Scientist: The target is the FlgD/Vpr Ig-like domain-containing protein, from Bacteria.
Target sequence: MKTATTPVDNLRIQEGASAITQTDFTPNTFRLFDNFPNPFNPTTLIRFQVPGTSHVQLKIYNSLGQEVRTLVNRNQAAGTQSVVWDGRNNAGNSVASGIYYYRLQAGNFVQVKKMMLLR
Starting binder sequence: DESLEDFIDKKIDQLDNMLDNGGISEEELDEFADELIELDEDDAEFKKALRELFSQFREKISDYQQGNISKEEFKLFKKAFKSFIKRYKKKKKQ

Predicted starting complex, target first:
């Protein structure tokens, strides 16, 4: 019964397609996305993707390699996650305009991207 | 006062309406971009910044239409878009 499709055309599409539509949005790899906006002032949205429950660290570093902020340090379920950085360090103080790096680490997966804060 | 905030809010509402009613075409996105850039024809720096911002936002709109970004995530992108424009114009007033 694969055809069919009567008033359940959505379901027929779903048979392959609902697995495709729903399951295809489940990530199968780790990924760190470009932040938005970039440049930013002072808030930017950082998204990342985990394929299965993983311990994840997302940290911000300045151009000297010093840690500025830890945004995520916990187990994360599979899926795409969104985090906002408000341009503040761990002490709650605003940081200067400049180039910053955000680094996603989960086990052996590591990815780093560059962003620009322009106050 | 045709405040910038009011104008941007109206444009985002129009975008939402289009997205709710079958989506937005590339031609409609071009028109949206043109309307935004014309907000301040005399400010070339603003126009450049806005083109760059909208190019990024356009990718998020596409991702949303494809179901790759949730409604909640898209709300965050819209808020960030509006906040950038608002802060840019405040900065220029100084």
């Amino acid at each position: 019964m694969k055809t069919a499709t009567t008033p359940v055309d959505n379901l027929r599409i779903q048979e392959g397609a609902s697995a495709i539509t729903q399951t295809d949005f489940t990530p199968n790899t780790f990924r760190l996305f470009d932040n938005f906006p970039n440049p930013f002032n002072p808030t930017t949205l950082i998204r990342f993707q985990v394929p299965g429950t993983s311990h994840v660290q997302l940290k911000i570093y300045n151009s000297l390699g010093q840690e500025v902020r830890t945004l995520v340090n916990r187990n994360q379920a599979a899926g795409t996650q969104s985090v906002v950085w408000d341009g503040r360090n761990n002490a709650g103080n605003s940081v200067a305009s400049g180039i910053y790096y955000y680094r996603l680490q989960a086990g052996n997966f590591v990815q780093v991207k560059k962003m620009m804060l322009l106050r | 006062d045709e405040s910038l905030e009011d104008f941007i809010d109206k444009k985002i509402d129009q975008l939402d309406n289009m997205l709710d009613n079958g989506g937005i075409s590339e031609e409609e996105l071009d028109e949206f971009a043109d309307e935004l850039i014309e907000l301040d024809e005399d400010d070339a720096e603003f126009k450049k910044a806005l083109r760059e911002l909208f190019s990024q936002f356009r990718e998020k709109i596409s991702d949303y239409q494809q179901g790759n970004i949730s409604k909640e995530e898209f709300k965050l992108f819209k808020k960030a878009f509006k906040s950038f424009i608002k802060r840019y114009k405040k900065k220029k007033k100084q």
The structures here are computed, and so is every verdict on whether a change strengthens, weakens or preserves binding; nothing is measured.

Scientist: Trial 1 makes two changes on helix 4 of the binder: Glu73 to Gln and Phe81 to Leu. Glu73 forms a salt bridge with the target's Arg47 and hydrogen-bonds to its Ser82, while Phe81 lies against the target's Phe36. Would you be able to tell me whether the pair damages the interface between this binder and the target?

Colleague: Yes, predicted binding suffers badly, and the starting design remains the incumbent. The model no longer settles on a dependable placement, so there are no new contacts to read. Gln73 has no charge to offer Arg47, and Leu81 gives up an aromatic ring facing Phe36. Either loss may matter, but the trial can't separate them.

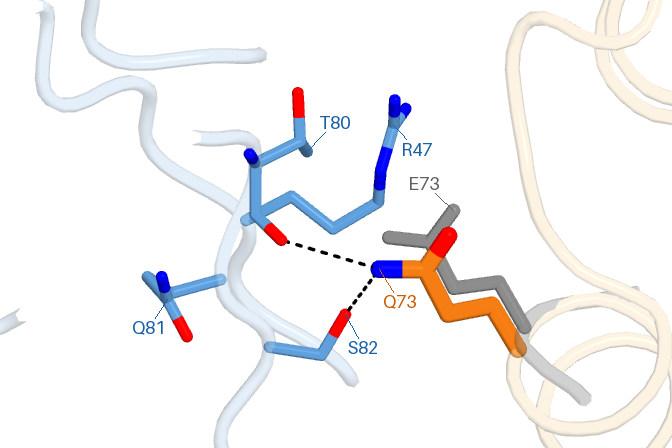
Glu73 to Gln, with the old side chain in gray, the new one in orange and the target's Arg47, Thr80, Gln81 and Ser82 in blue. These views use one predicted model apiece and draw its polar contacts as dashes; only those that persist from model to model count as bonds in the text.

Scientist: Trial 2 is Lys60 to Leu, on helix 3. The lysine lies along the target's Phe36, with its positive charge close to that of the target's Arg47. Does the change reduce binding to the target?

Colleague: Yes, the prediction is weaker binding, so the incumbent stays. That may surprise, since leucine is greasy and removes a like charge from beside Arg47. The binding pose becomes unreliable, so contacts can't explain the result. Perhaps the lysine's long chain covers Phe36 while its charged end stays in water, a combination leucine can't offer.

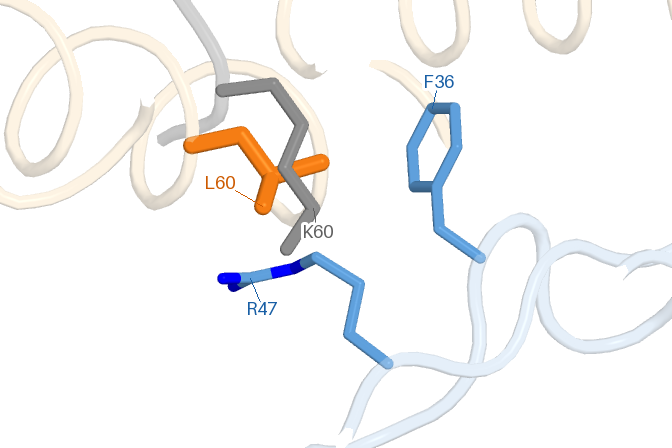
Lys60 to Leu, with the target's Phe36 and Arg47.

Scientist: Trial 3 is Arg87 to Asn, on helix 4. The arginine's side chain hydrogen-bonds to the backbone of the target's Asn41 and rests on Asn41 and Pro42, but its charge sits near the target's Arg119. Does the change make the binder–target association less stable?

Colleague: No, the association is predicted to become more stable, and the design with Asn87 is the new incumbent. Asn87 keeps only the contact with Pro42, so the gain doesn't come from added contacts. A likely reason is relief of the repulsion between two positive charges, Arg87 and Arg119.

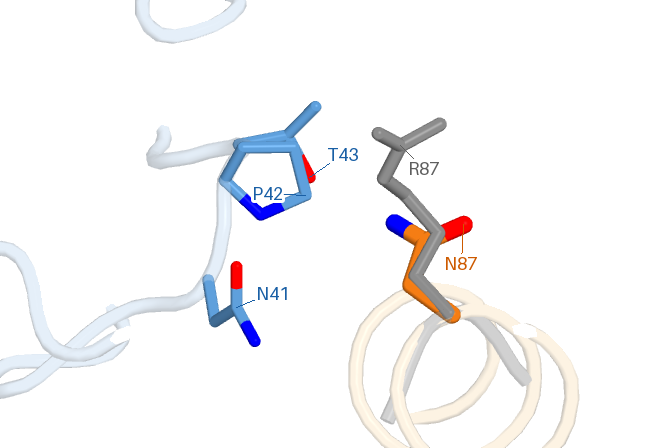
Arg87 to Asn, with the old binder laid onto the new pose and the target's Asn41, Pro42 and Thr43.

Scientist: Trial 4 is Phe81 to Ser, on helix 4. In the incumbent, Phe81 only grazes the target's Phe36. Categorise the change: affinity-enhancing, affinity-reducing or affinity-neutral.

Colleague: Affinity-reducing, by prediction, so Phe81 stays. Ser81 also just grazes Phe36. Nearby, the binder's Ala80 moves from Phe36 to Pro37, and its Phe84 picks up Pro39. The likely cost is nonpolar surface: serine is small and polar, and offers Phe36 little.

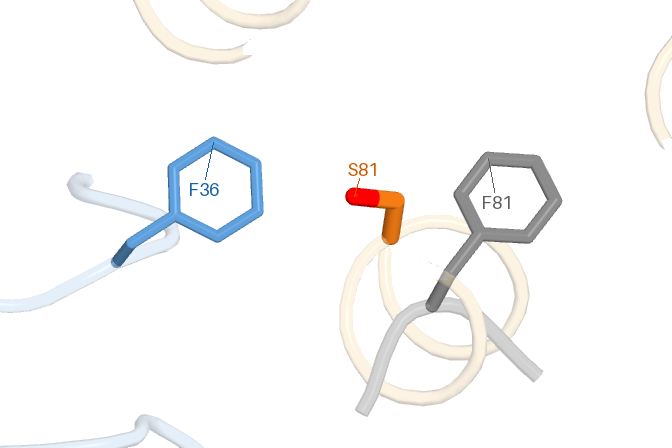
Phe81 to Ser, with the target's Phe36.

Scientist: Trial 5 is Glu73 to Tyr, on helix 4, where the glutamate forms its salt bridge with the target's Arg47. Would you be able to tell me whether this damages the interface?

Colleague: Yes, binding is expected to suffer heavily, and the incumbent is unchanged. The model finds no pose it can trust, so the new contacts are unknown. Tyrosine removes the negative charge that pairs with Arg47 and puts a bulky ring in its place; either could be the trouble.

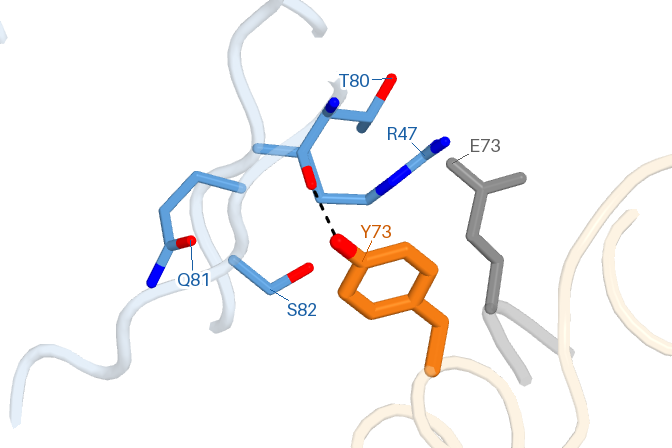
Glu73 to Tyr, with the target's Arg47, Thr80, Gln81 and Ser82.

Scientist: Trial 6 is Phe77 to Ile, on helix 4. The phenylalanine packs against the target's Phe36, Leu45 and Arg47. Does the change reduce binding to the target?

Colleague: No, it is predicted to increase it, and Ile77 joins Asn87 in the new incumbent. Ile77 still packs on Phe36 and Leu45 but lets go of Arg47. The contact list alone doesn't explain a gain. Isoleucine may simply be a better size here, still nonpolar but less bulky than phenylalanine.

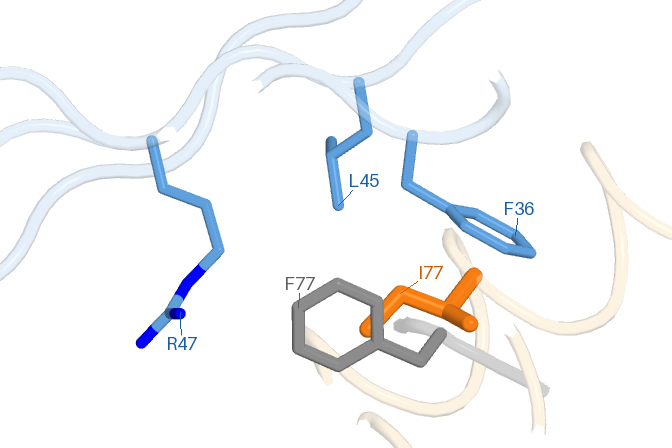
Phe77 to Ile, with the target's Phe36, Leu45 and Arg47.

Scientist: Trial 7 is Asp43 to Glu, in a loop of the binder, where the aspartate has no lasting contact with the target. Does it make the association less stable?

Colleague: No, predicted stability is about the same, and the incumbent keeps Asp43. Glu43 has no lasting contact either. Some helix 4 contacts do shift: Ala80 trades the target's Phe36 for Thr43, Phe84 trades Pro37 for Asn41, and Ser83's side chain hydrogen-bonds to the backbone of Asn41. Since the change keeps the same charge away from the target, a neutral result is unsurprising.

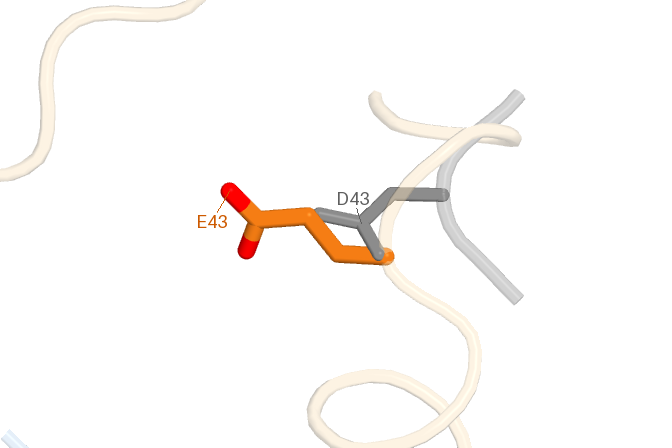
Asp43 to Glu, with the old binder laid onto the new pose and no target residue close enough to be drawn.

Scientist: Trial 8 returns to position 60 on helix 3, with Lys60 to Ala. The lysine still lies along the target's Phe36, near Arg47. Categorise it: affinity-enhancing, affinity-reducing or affinity-neutral.

Colleague: Affinity-reducing, and by a large predicted margin, so Lys60 stays. Again no reliable pose emerges to show why. Alanine loses both the long chain and the charge. Leucine, which keeps some nonpolar bulk, was also predicted to be worse, so greasy bulk alone doesn't seem to replace this lysine.

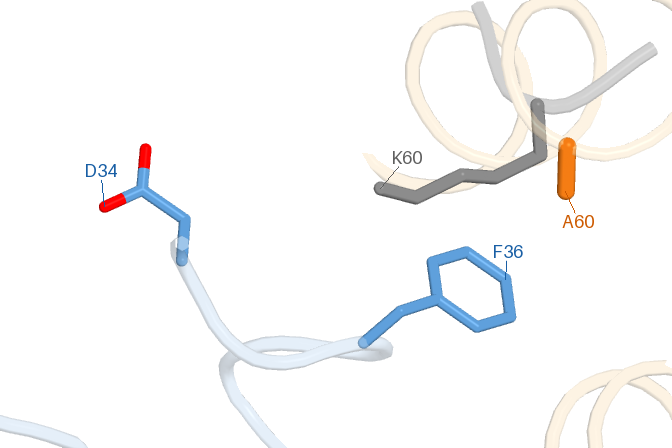
Lys60 to Ala, with the target's Asp34 and Phe36.

Scientist: Trial 9 is Ala80 to Val, on helix 4, where the alanine packs on the target's Phe36. Would you be able to tell me whether it damages the interface?

Colleague: No, it likely benefits binding, according to the prediction, and Val80 enters the incumbent. Val80 keeps Phe36 and adds the target's Pro37 and Thr43. The probable reason is size: valine brings more nonpolar surface to the same spot.

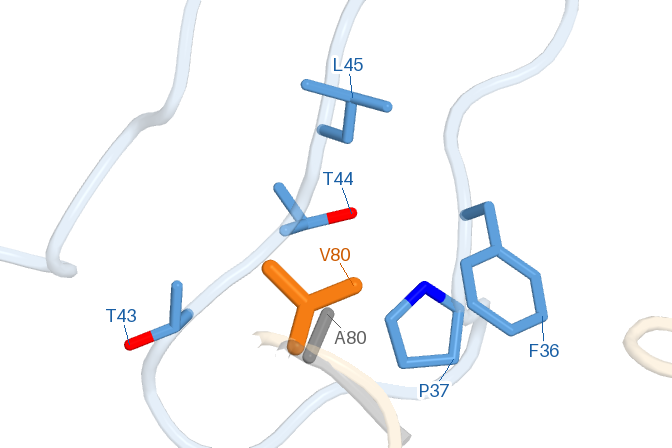
Ala80 to Val, with the target's Phe36, Pro37, Thr43, Thr44 and Leu45.

Scientist: Trial 10 is Lys91 to Met, near the end of helix 4. The lysine's side chain hydrogen-bonds to the backbone of the target's Arg119 and packs on that residue. Does the change reduce binding to the target?

Colleague: No, predicted binding holds, and the incumbent keeps Lys91. Met91 only skims the target's Asn41 and Arg119. Elsewhere, Val80 reaches Thr44, Ser83 hydrogen-bonds to Thr43, and Phe84 packs on Asn41. Losing the hydrogen bond may be offset by those contacts, or by taking a positive charge away from Arg119.

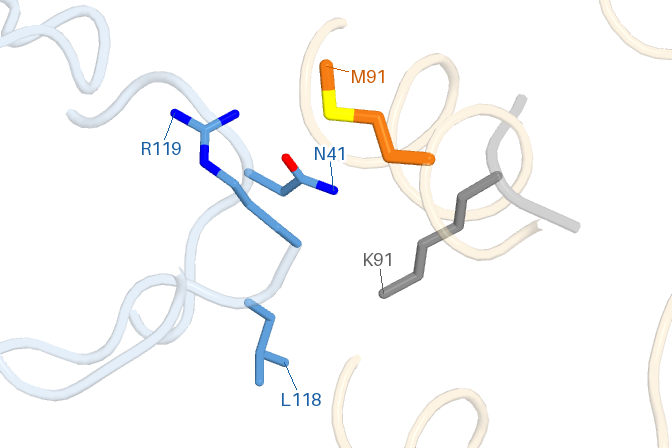
Lys91 to Met, with the target's Asn41, Leu118 and Arg119.

Scientist: Trial 11 is Leu76 to Val, on helix 4. The leucine packs on the target's Leu45 and Val84, both on strands. Does it make the association less stable?

Colleague: No, stability is predicted to be about the same, and Leu76 stays in the incumbent. Val76 holds on to Leu45 but loses Val84. Both side chains are nonpolar, which is probably what this patch needs most.

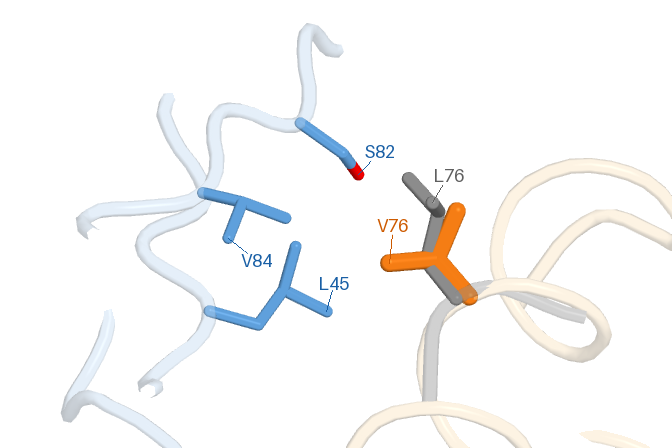
Leu76 to Val, with the target's Leu45, Ser82 and Val84.

Scientist: Trial 12 is Gln56 to Leu, on helix 3. The glutamine packs on the target's Phe36, and its side chain hydrogen-bonds to the backbone of Asn38. Categorise the change: affinity-enhancing, affinity-reducing or affinity-neutral.

Colleague: Affinity-reducing, with a large predicted loss, so the incumbent keeps Gln56. The model can't place the variant dependably. Leucine is similar in size but can't make a side-chain hydrogen bond, so the lost link to Asn38 is the likeliest culprit.

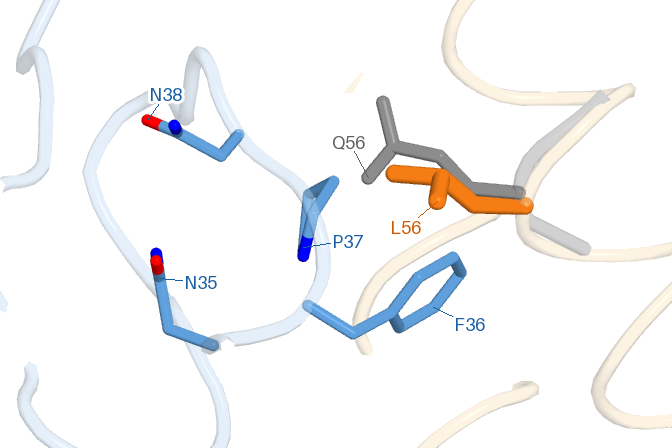
Gln56 to Leu, with the variant laid onto the earlier design's pose and the target's Asn35, Phe36, Pro37 and Asn38.

Scientist: Trial 13 is Phe81 to Asn, on helix 4, where the phenylalanine packs on the target's Phe36. Would you be able to tell me whether it damages the interface?

Colleague: Yes, binding is predicted to suffer, and Phe81 stays. Asn81 still touches Phe36, and Phe84 gains Asn41, but Lys91 loses both its hydrogen bond and its packing at Arg119. As with serine, a small polar side chain is probably a poor partner for Phe36.

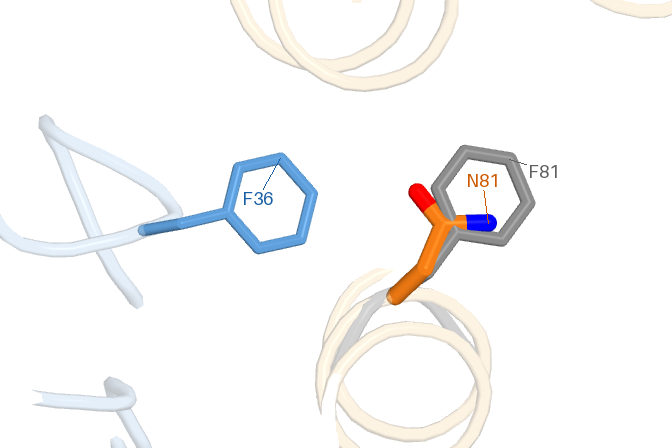
Phe81 to Asn, with the target's Phe36.

Scientist: Trial 14 makes two changes: Phe46 to His on helix 3 and Phe84 to Ser on helix 4. Phe46 has no lasting contact with the target, while Phe84 packs on the target's Phe40. Does the pair reduce binding to the target?

Colleague: No, the pair is predicted to increase it, and both changes enter the incumbent. His46's side chain hydrogen-bonds to the backbone of Arg119, while Ser84 just brushes Pro37, Asn41 and Thr43. The binder's Glu45 now packs on Leu118, Asn87 on Pro42 and Tyr88 on Asn41. In exchange, Val80 loses Pro37 and Lys91 loses its contacts with Arg119. The new polar link from His46 may help, but neither change is tested alone, so the credit is shared.

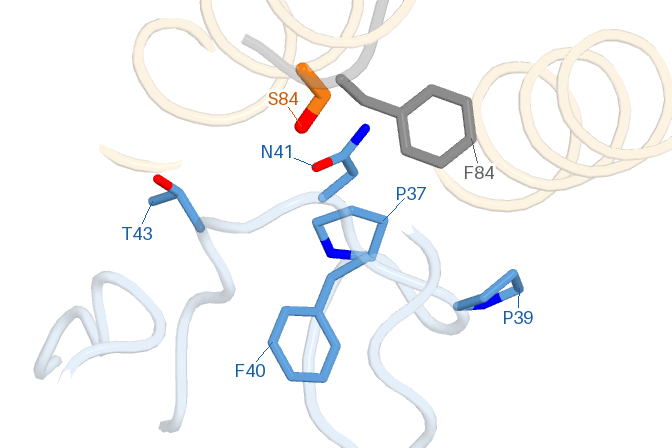
Phe84 to Ser, with the target's Pro37, Pro39, Phe40, Asn41 and Thr43.

Scientist: Trial 15 is Glu73 to Ile, on helix 4, where the glutamate holds its salt bridge with the target's Arg47. Does it make the association less stable?

Colleague: No, predicted stability is about the same, and the incumbent keeps Glu73. The binder shifts on the target, and Ile73 packs against Arg47 instead of pairing with its charge. Nonpolar contact with the arginine's carbon chain may make up for the lost salt bridge. Tyrosine did far worse here, though in an earlier incumbent; its larger ring may be harder to fit.

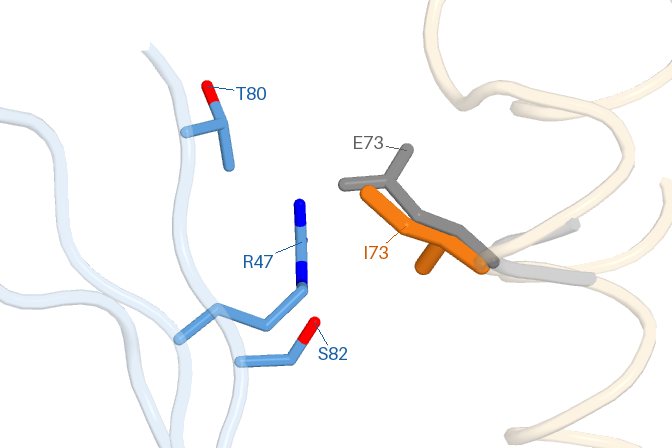
Glu73 to Ile, with the old binder laid onto the new pose and the target's Arg47, Thr80 and Ser82.

Scientist: Trial 16 combines Asp63 to Glu, on helix 3, with Glu73 to Ile. Asp63 has no lasting contact with the target, and Glu73 has its salt bridge with Arg47. Categorise the pair: affinity-enhancing, affinity-reducing or affinity-neutral.

Colleague: Affinity-neutral, by prediction, so neither change is carried forward. Glu63 skims Arg47, and Ile73 lightly touches Arg47 and Ser82. Glu63 may bring a negative charge nearer Arg47, but so slight a contact gives little reason to expect a gain.

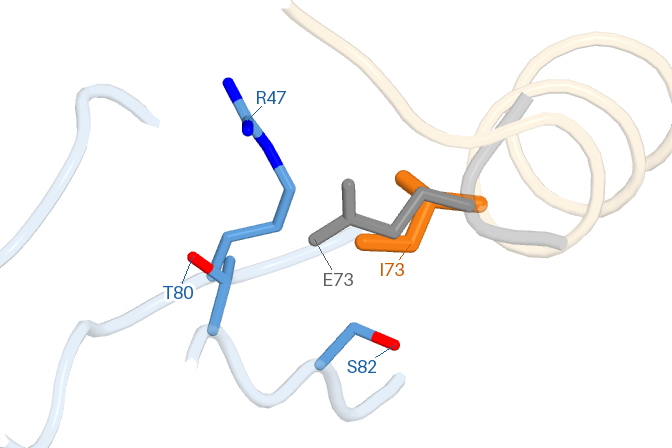
Glu73 to Ile in the paired variant, with the target's Arg47, Thr80 and Ser82.

Scientist: Which design stands at the end, and how does it compare with the start?

Colleague: The incumbent from trial 14, carrying Phe46 to His, Phe77 to Ile, Ala80 to Val, Phe84 to Ser and Arg87 to Asn. It is predicted to bind far better than the starting design, with a confident interface, though whether it binds in reality is unknown.
Final binder sequence: DESLEDFIDKKIDQLDNMLDNGGISEEELDEFADELIELDEDDAEHKKALRELFSQFREKISDYQQGNISKEEFKLIKKVFKSSIKNYKKKKKQ

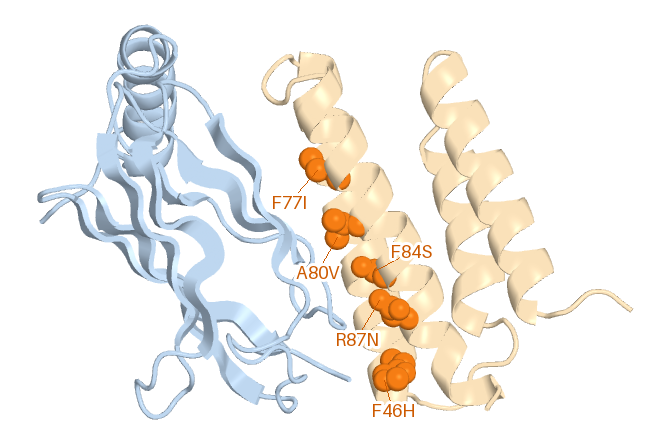
The whole final complex, with the target in pale blue, the binder in pale orange and the side chains that differ from the start as orange spheres.

Scientist: So what does this target want from a binder?

Colleague: The predictions favor two helices closing around the target's Phe36, with nonpolar side chains at the centre. Leu53 and Phe57 touch Phe36 from helix 3, though neither is tested by a change. On helix 4, position 81 favors phenylalanine over serine or asparagine; leucine was tried only alongside Glu73 to Gln, so its own effect is unclear. Position 77 favors isoleucine over phenylalanine, position 80 valine over alanine, and position 76 accepts leucine or valine against Leu45.

Greasy isn't always better, though. Position 56 favors glutamine, which can hydrogen-bond to the backbone of Asn38, and position 60 favors lysine over leucine or alanine. At position 73, facing Arg47, glutamate and isoleucine come out level, while tyrosine is best avoided.

Toward Asn41, Pro42 and Arg119, position 87 favors a small polar asparagine over a positively charged arginine. Yet Lys91 is tolerated, and so is methionine there, so a positive charge near Arg119 isn't always a problem. His46 and Ser84 are favored as a pair, with their separate contributions unresolved.